# An antibody Fv against the strands and helix of a KEOPS subunit

A valine on one of the target's strands lies in the middle of this site, with other aliphatic side chains nearby and lysines and glutamates around them. The target is a KEOPS complex subunit from a Candidatus Bathyarchaeota archaeon, possibly a single domain of it, and the binder is an antibody Fv.

Target sequence: MKAEIKIFYKNENHAEAIAKALQPDNFSTPPKIKVKTINVKNIVVSKVECKKKIESFIETIDDLLRCLQVAENILKKL

Starting Fv: VH: EVQLVESGGGLVQPGGSLRLSCAASEFIVSNHEMSWVRQAPGKGLEWVSVIDDDGNIYYADSVKGRFTISRDNSKNTLYLQMNSLRAEDTGVYYCARENQRIIIYWGQGTLVTVSS VL: DIQMTQSPSSLSASVGDRVTITCQASQDIDDELNWYQQKPGKAPKLLIFDAYIRQTGVPSRFSASGSGTDFTFTISSLQPEDIATYYCHQGYSNVQTFGQGTRLEIK

Predicted structure:
């Protein structure tokens, strides 16, 4: 199972801040699930790959989206 | 906007040395992966070296032992020290900024000519 | 080192043609393959990263696909401003490599 989240921002500084917030070390990543997040200029790309359990896959995507929401709220206050 | 400006290119004899500089603006060099890419006249691109934000350094085999990548945070500048130069080192040298080994920003290049 | 073999070395096509360039890696590089455009006298420009993701501002006629060892770059309808040399690049290894390039000309 694979998922990709691609987000376009107005400027590179926002994309970079979001990509840093979405690094797998900032949330729980179960074994056998790969998460990779990068920004290229204004584009943030997060990739999630899981070979077996859909429940763990869904939980990882939910955690990723929660981290995104927190990071965006912090950037709004700046 | 992000800008990379190379300098220090020129004519040098085989066996000589040259130091290239890359002045960066709008970002801090030591917070990013910085690299050099070269191109011989009429030829393709050749990746030369990278220094990452943790200070890890990698070289192409063709330059290992002869070239040294470094940076100076006080000047916000990337360097390439080139020793024991050969004719095949002739080309345009681009300074670049990467993220996770994707080359995103390029300078204009500086020409190095190694000739008798 | 990972060798990148690009085909063809040069290509001539008419405005409006579909253009296809291929790149083959000497080992599995997952999706860590990027495509660059270089116009004469200019620095290269990133068009596509991670095998298929277009950079901001790159026209939709540019697309790419592949994973593992075999990668394809396509211009769906060639325009006059697409005259350039195109390079594939792997960022899988700490020692990075480019394909030899494909020079594209308009008939």
């Amino acid at each position: 199972m694979k998922a990709e989240i691609k987000i376009f921002y107005k400027n590179e500084n926002h994309a970079e801040a979001i990509a840093k917030a979405l690094q797998p070390d900032n949330f729980s990543t179960p074994p056998k699930i790969k998460v990779k997040t990068i920004n290229v200029k204004n584009i943030v790309v997060s990739k999630v790959e899981c070979k077996k359990k859909i429940e763990s896959f869904i939980e990882t995507i939910d955690d990723l989206l929660r981290c995104l929401q927190v990071a965006e709220n912090i950037l709004k206050k700046l | 906007e992000v800008q990379l400006v190379e300098s220090g290119g020129g004519l040098v004899q085989p066996g000589g040395s040259l130091r290239l500089s890359c002045a960066a603006s709008e970002f801090i060099v030591s917070n990013h992966e910085m690299s050099w890419v070269r191109q011989a006249p009429g030829k393709g691109l050749e990746w030369v070296s990278v220094i990452d934000d943790d200070g890890n350094i990698y070289y192409a085999d063709s330059v290992k032992g002869r070239f040294t990548i470094s940076r100076d945070n006080s000047k916000n500048t990337l360097y390439l020290q080139m020793n024991s130069l050969r004719a095949e080192d002739t080309g345009v040298y681009y300074c670049a900024r990467e993220n996770q080994r994707i080359i995103i920003y390029w300078g204009q290049g500086t020409l190095v000519t190694v000739s008798s | 080192d990972i060798q990148m073999t690009q085909s063809p070395s040069s290509l001539s096509a008419s405005v409006g043609d579909r253009v296809t360039i291929t790149c083959q890696a000497s080992q599995d590089i997952d999706d860590e393959l990027n495509w660059y455009q270089q116009k004469p006298g200019k620095a290269p420009k990133l068009l596509i990263f991670d095998a298929y993701i277009r950079q901001t501002g790159v026209p939709s006629r540019f697309s790419a696909s592949g994973s593992g060892t075999d990668f394809t770059f396509t211009i769906s309808s060639l325009q006059p401003e697409d005259i350039a040399t195109y390079y594939c690049h792997q960022g899988y290894s700490n020692v990075q490599t480019f394909g030899q390039g494909t020079r594209l000309e308009i008939k």

Every structure here is a prediction, and so is every binding outcome; nothing has been measured. Heavy- and light-chain residues carry the prefixes H: and L:, target residues carry none, and numbering is sequential along each chain. A script picks each candidate's mutations and applies them to the parent sequence, the best design so far.

## The light chain along the strands

We begin with L:Phe49Trp + L:Thr56Val. The framework phenylalanine rests on Val40, Ile43 and Val45, while the CDR-L2 threonine only grazes Asn42 and Ile43. The computed verdict is detrimental. The tryptophan trades Ile43 for Ile38, and the new valine meets Ile43. L:Gln55 reaches Val40, but the H:Asn99 hydrogen bond to the Asn39 side chain and the L:Glu32 salt bridge to Lys36 are lost. The larger ring may shift the Fv, though neither mutation is isolated.

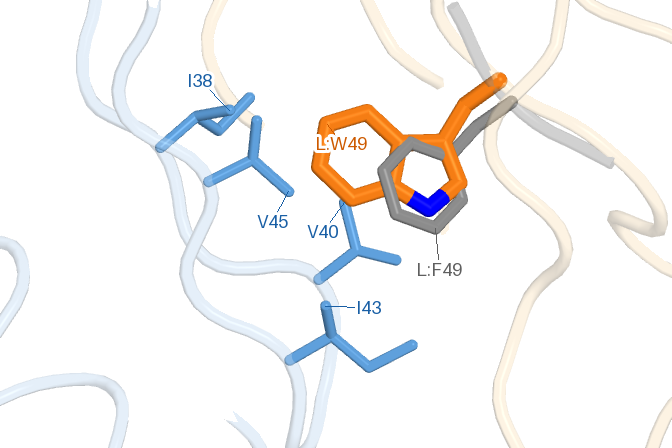
L:Phe49Trp beside Ile38, Val40, Ile43 and Val45, with the old side chain gray, the new one orange and target residues blue. These views use one predicted model apiece and draw its polar contacts as dashes; some don't hold up in repeat predictions, and the text doesn't count them.

L:Phe49Asn + L:Tyr52Phe changes the same phenylalanine along with a CDR-L2 tyrosine that lies against Glu4 and hydrogen-bonds to it. Think of this pair as a large downgrade to predicted binding. The Fv cannot be placed reliably on the target. A small amide probably covers the aliphatic patch poorly, and phenylalanine has no hydroxyl for Glu4, so either could contribute.

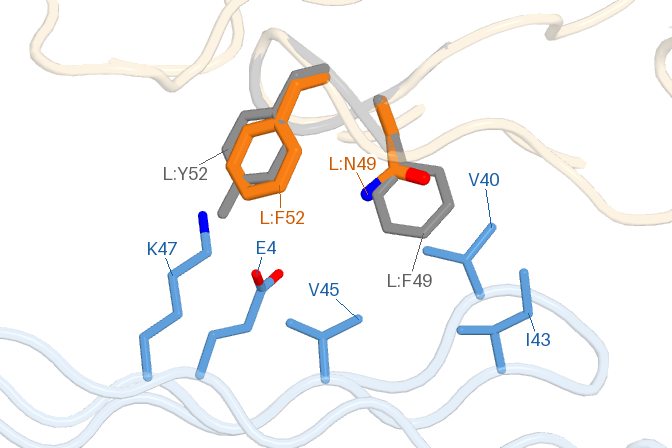
L:Phe49Asn + L:Tyr52Phe overlaid on the parent's pose, with Glu4, Val40, Ile43, Val45 and Lys47.

L:Asp31Glu lengthens a CDR-L1 side chain that forms a salt bridge with Lys47. This variant is predicted to be a stronger binder than the parent sequence, and it takes over that role. Glutamate keeps the same bridge. Its extra methylene may let the charges meet more comfortably, but the contacts themselves do not explain the gain.

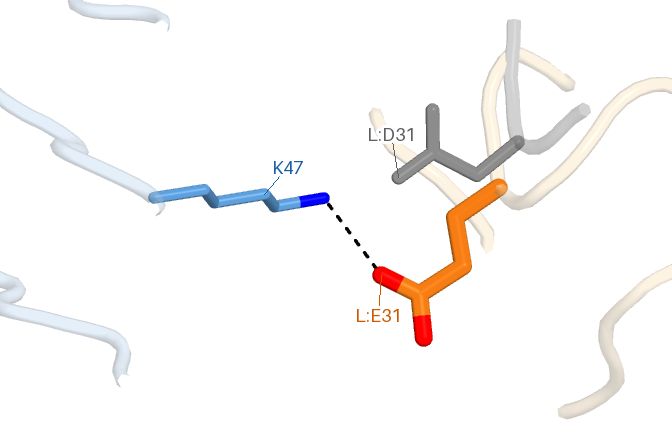
L:Asp31Glu with target Lys47.

Next door, L:Glu32Trp replaces the salt-bridge partner of Lys36. If it is engineered into the Fv, the target is expected to find a looser partner. The indole lies against Lys36, and L:Tyr52 picks up contact with Lys47. A ring can pack along a lysine's hydrocarbon stem, but this bulky one apparently fails to make up for the charge pair.

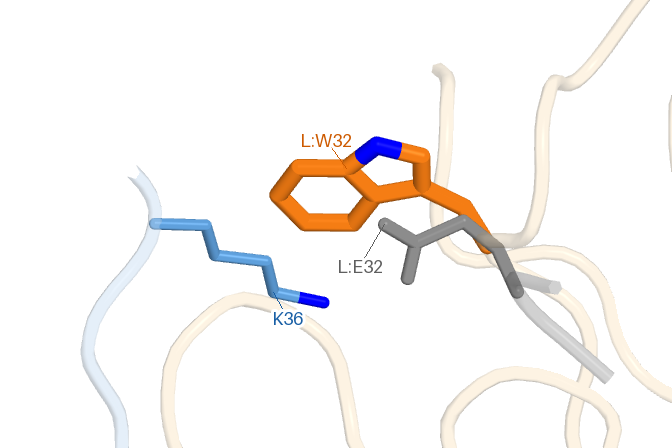
L:Glu32Trp with target Lys36.

## The heavy-chain loops at Ile38 and the helix

In H:Gln100Met + L:Ile53Arg, the outgoing CDR-H3 glutamine hydrogen-bonds to the Thr37 backbone and leans on Ile38, while the CDR-L2 isoleucine touches Val45. Predicted affinity, with the parent sequence as reference, decreases sharply. No dependable binding arrangement emerges. Methionine lacks the amide, and arginine brings positive charge to a nonpolar spot among lysines; both are plausible costs.

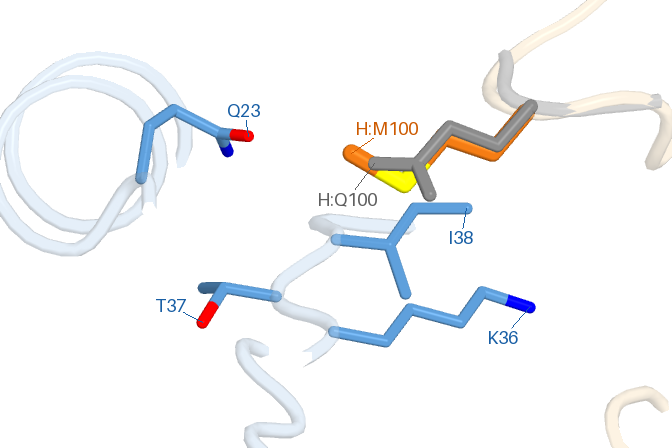
H:Gln100Met overlaid on the parent's pose, with Gln23, Lys36, Thr37 and Ile38.

H:Gln100Glu changes that contact with Thr37 and Ile38 on its own, keeping the side chain's shape. Note that it is expected to weaken the complex. Glutamate still touches Ile38, but the Thr37 hydrogen bond goes, and H:Asn99 and H:Ile102 both lose hold of Ile38. An amide can donate a hydrogen bond to a backbone carbonyl and a carboxylate cannot, which may be why the loop loosens.

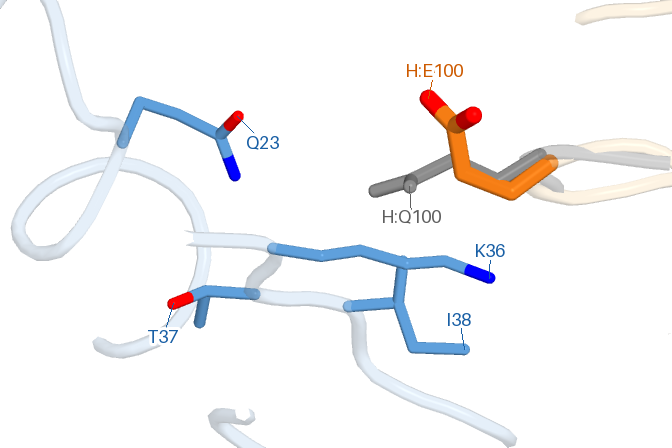
H:Gln100Glu with Gln23, Lys36, Thr37 and Ile38.

H:His32Arg + H:Ile102Val alters a CDR-H1 histidine that hardly reaches Glu16 and a CDR-H3 isoleucine that rests on Ile38. The computed verdict is beneficial, and both mutations enter the parent sequence. Arginine forms a salt bridge with Glu16 on the helix. Valine stays on Ile38, although H:Asn99 no longer packs there. Reaching Glu16 is a plausible source of the gain, but the valine's share is unknown.

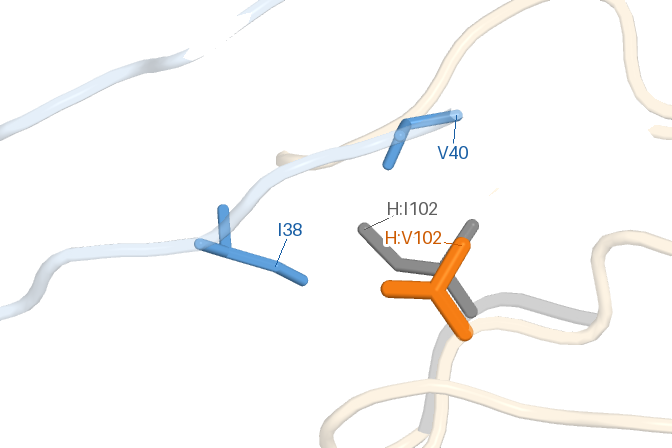
H:Ile102Val with Ile38 and Val40.

## Around Val40

H:Asp53Glu + L:Gln55Leu combines a CDR-H2 position that has no lasting target contact with a CDR-L2 glutamine lying against Lys41. Think of it as an upgrade to predicted binding; this candidate becomes the parent sequence. The glutamate also stays clear of the target, while leucine settles on Val40. H:Val102 now contacts Val40 too, and L:Ile53 adds Lys6 and Ile43. A better-knit hydrophobic cluster is the likely explanation, though an indirect effect of the glutamate cannot be excluded.

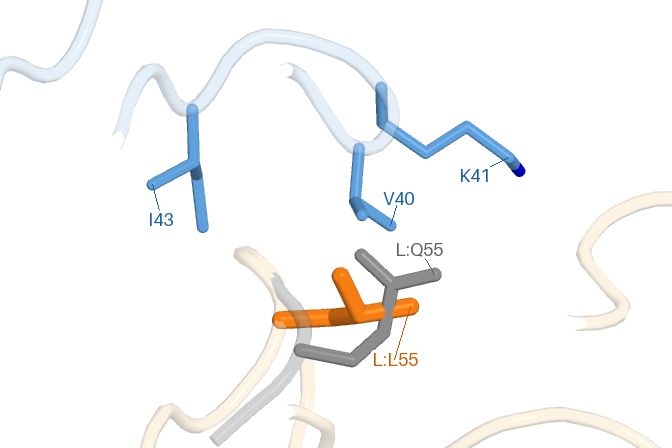
L:Gln55Leu with Val40, Lys41 and Ile43.

H:Val102Tyr puts an aromatic ring where the valine meets Val40. The variant is predicted to be a far weaker binder than the parent sequence. The model finds no convincing way to seat it. Since isoleucine and valine both fit here, the space probably suits a compact aliphatic group and cannot take a phenol.

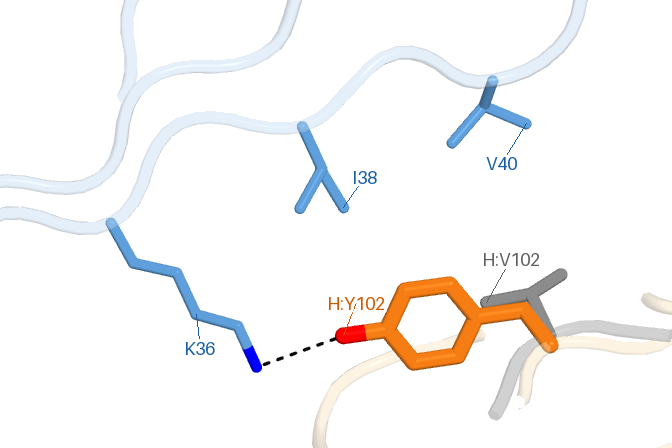
H:Val102Tyr with Lys36, Ile38 and Val40.

H:Gln100Arg + L:Leu55Asp replaces the glutamine at Thr37 and Ile38 and the leucine on Val40. If these are built in, the target is expected to find the Fv a much looser partner. Arginine keeps Ile38 but hydrogen-bonds to Gln23 instead of Thr37. Aspartate leaves Val40 for a salt bridge with Lys41, and L:Asp50 packs against Lys47. Meanwhile H:Val102 loses Val40, L:Ile53 loses Lys6, and L:Tyr52 no longer packs against Glu4. The new polar links seem poor compensation for the backbone bond and the cluster.

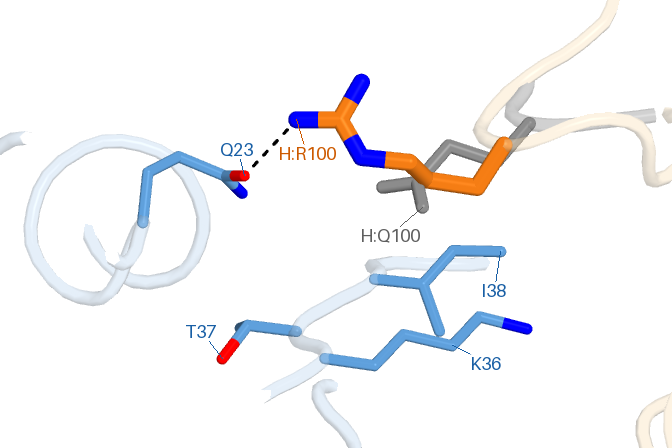
H:Gln100Arg with Gln23, Lys36, Thr37 and Ile38.

L:Leu55Phe + L:Thr56Val changes the leucine on Val40 and its neighbor, which in the current parent sequence hydrogen-bonds to Asn42. Modelled affinity falls steeply. The position of the Fv becomes uncertain. Phenylalanine may crowd the cluster, and valine mimics threonine's shape without its hydroxyl, but this pair cannot separate the two effects.

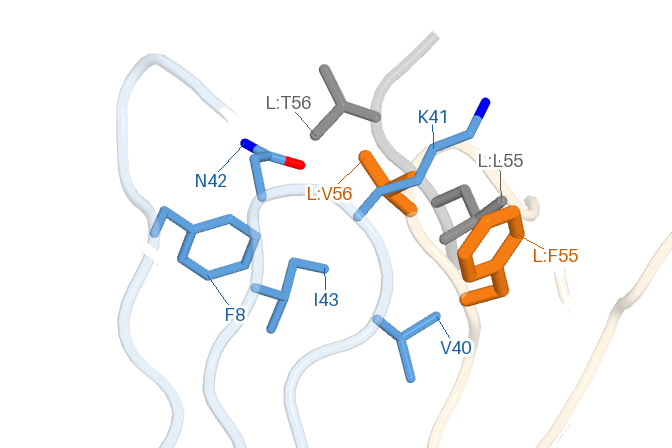
L:Leu55Phe + L:Thr56Val with Phe8, Val40, Lys41, Asn42 and Ile43.

## The polar rim and its neighbors

H:Arg97Lys + L:Tyr52Val swaps the CDR-H3 arginine that pairs with Glu12 and the tyrosine that engages Glu4. Note that the combination is expected to weaken the complex. Lysine preserves the Glu12 salt bridge, but valine makes no stable target contact. Like charges also draw close: L:Asp50 to Glu4, and H:Arg32 to Lys20. Losing the tyrosine is the more visible cost, although lysine may contribute.

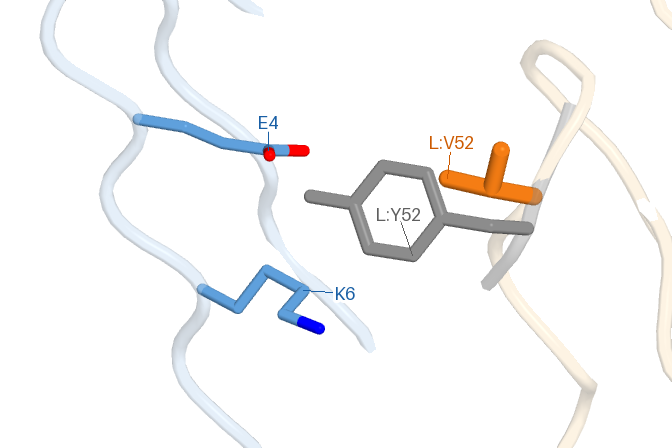
L:Tyr52Val with Glu4 and Lys6.

L:Phe49Trp + L:Asp50Gln returns to the ring on Val40, Ile43 and Val45, and also changes an aspartate salt-bridged to Lys47. The computed verdict is strongly detrimental. Tryptophan retains those partners and spreads to Ile38 and Asn39, while glutamine offers Lys47 a neutral hydrogen bond. Touching more of the target need not mean fitting it better: the indole may be too large, the lost charge may matter, or both.

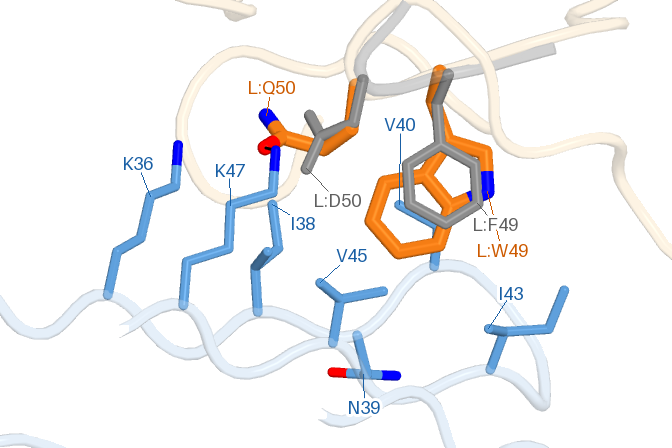
L:Phe49Trp + L:Asp50Gln with Lys36, Ile38, Asn39, Val40, Ile43, Val45 and Lys47.

H:Arg32Tyr replaces the arginine that bridges to Glu16. Think of it as a roughly neutral mutation for predicted binding; the parent sequence keeps arginine. Tyrosine hydrogen-bonds to Glu16 and lies against it. This suggests that a long side chain able to donate a hydrogen bond serves here, with or without a charge.

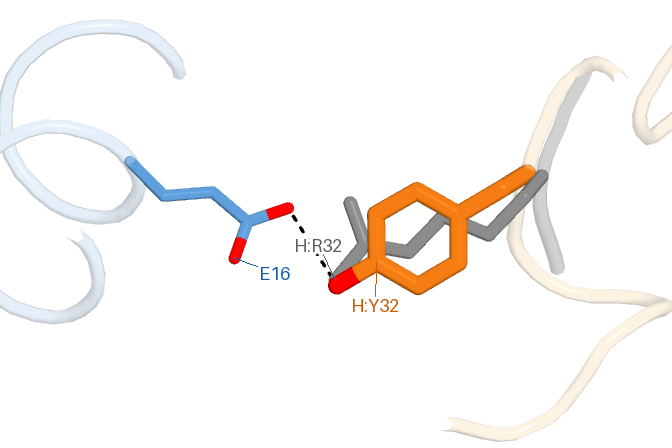
H:Arg32Tyr with target Glu16.

L:Thr56Lys changes only the threonine that hydrogen-bonds to Asn42. This variant is predicted to be a weaker binder than the parent sequence. Lysine merely brushes Asn42 and Ile43. The short hydroxyl-bearing side chain seems well placed for a bond that a long, flexible one misses.

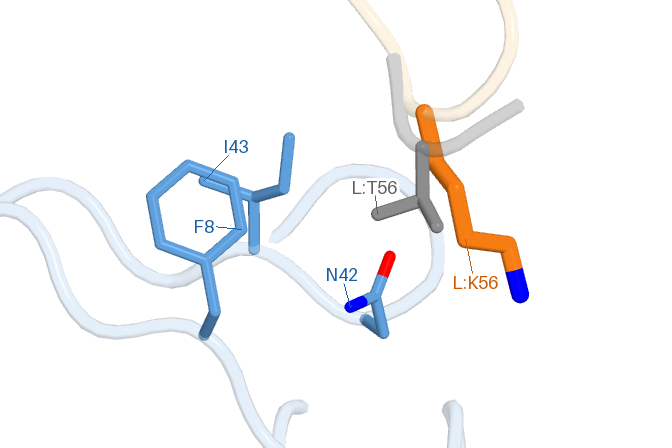
L:Thr56Lys with Phe8, Asn42 and Ile43.

H:Tyr105Phe + L:Thr56Gly removes two hydroxyls. The CDR-H3 tyrosine hydrogen-bonds to Glu12 and rests against Glu12 and Lys41, and the threonine bonds to Asn42. If both mutations are introduced, the target is expected to find a looser partner. Phenylalanine keeps the packing, glycine only skims Phe8 and Ile43, and both hydrogen bonds vanish. H:Val102 also loses Val40, and L:Ile53 loses Lys6 and Ile43. These polar links may help hold the cluster in register, though their separate contributions are unresolved.

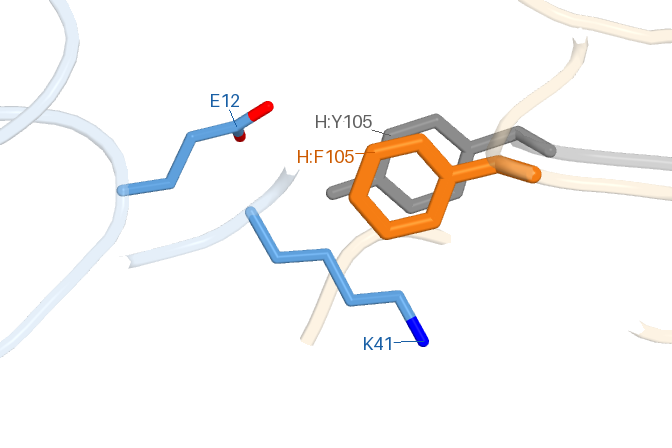
H:Tyr105Phe with Glu12 and Lys41.

L:Glu32Tyr revisits the salt bridge to Lys36. Predicted affinity is approximately maintained, and the parent sequence keeps glutamate. Tyrosine lies along Lys36, while L:Asp30 comes near the like-charged Glu49. Tyrosine and tryptophan both give up the bridge, yet only tryptophan is modelled as a loss, so ring size or fit may decide whether packing can replace it.

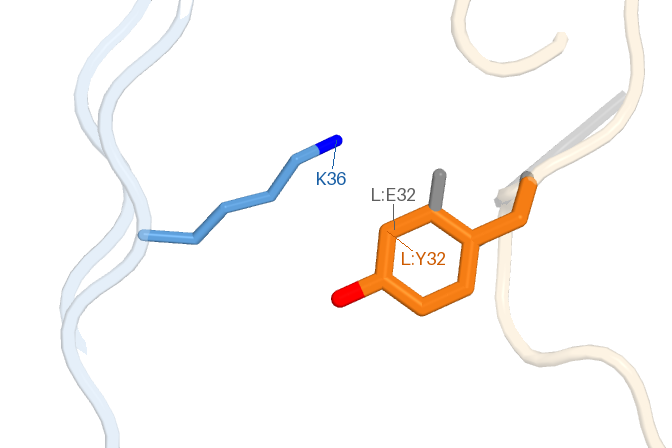
L:Glu32Tyr with target Lys36.

## The whole interface

The best design carries H:His32Arg + H:Asp53Glu + H:Ile102Val + L:Asp31Glu + L:Gln55Leu. It is predicted to bind far better than the starting Fv, and its interface is modelled with confidence.

Final Fv: VH: EVQLVESGGGLVQPGGSLRLSCAASEFIVSNREMSWVRQAPGKGLEWVSVIDEDGNIYYADSVKGRFTISRDNSKNTLYLQMNSLRAEDTGVYYCARENQRVIIYWGQGTLVTVSS VL: DIQMTQSPSSLSASVGDRVTITCQASQDIDEELNWYQQKPGKAPKLLIFDAYIRLTGVPSRFSASGSGTDFTFTISSLQPEDIATYYCHQGYSNVQTFGQGTRLEIK

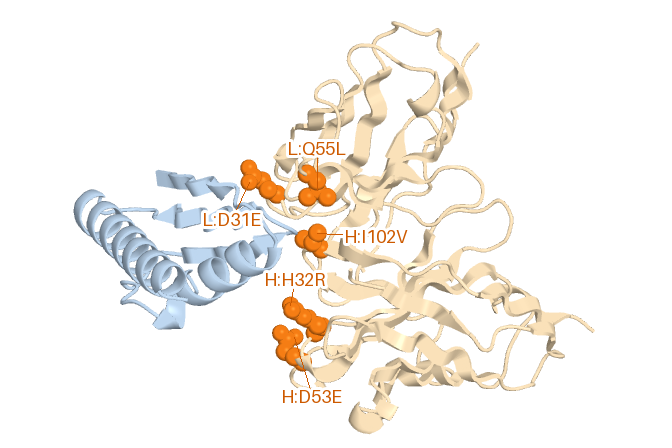
The whole final complex, with the target pale blue, the Fv pale orange and side chains that differ from the start as orange spheres.

At the center, the predictions favor moderately sized hydrophobic side chains. H:Val102, H:Ile104, L:Phe49 and L:Leu55 surround Val40, and L:Phe49 and L:Ile53 cover Ile43 and Val45. Beside this cluster they favor neutral amides, with H:Gln100 bonding to the Thr37 backbone and H:Asn99 to Asn39.

At the rim, they favor acids facing Lys47, from L:Glu31 and L:Asp50, and glutamate or tyrosine at L:32 facing Lys36. The target's glutamates take hydrogen-bond donors: H:Arg97 and H:Tyr105 for Glu12, arginine or tyrosine at H:32 for Glu16, and L:Tyr52 for Glu4. The small hydroxyl-bearing L:Thr56 suits Asn42.

The predictions argue against enlarging or charging the side chains of the central cluster, putting tryptophan against Lys36, and giving up the hydrogen bonds to Thr37, Asn42, Glu4 and Glu12. The case is clearest for H:Val102Tyr, H:Gln100Glu, L:Glu32Trp and L:Thr56Lys, each modelled alone; the other cautions rest on paired mutations.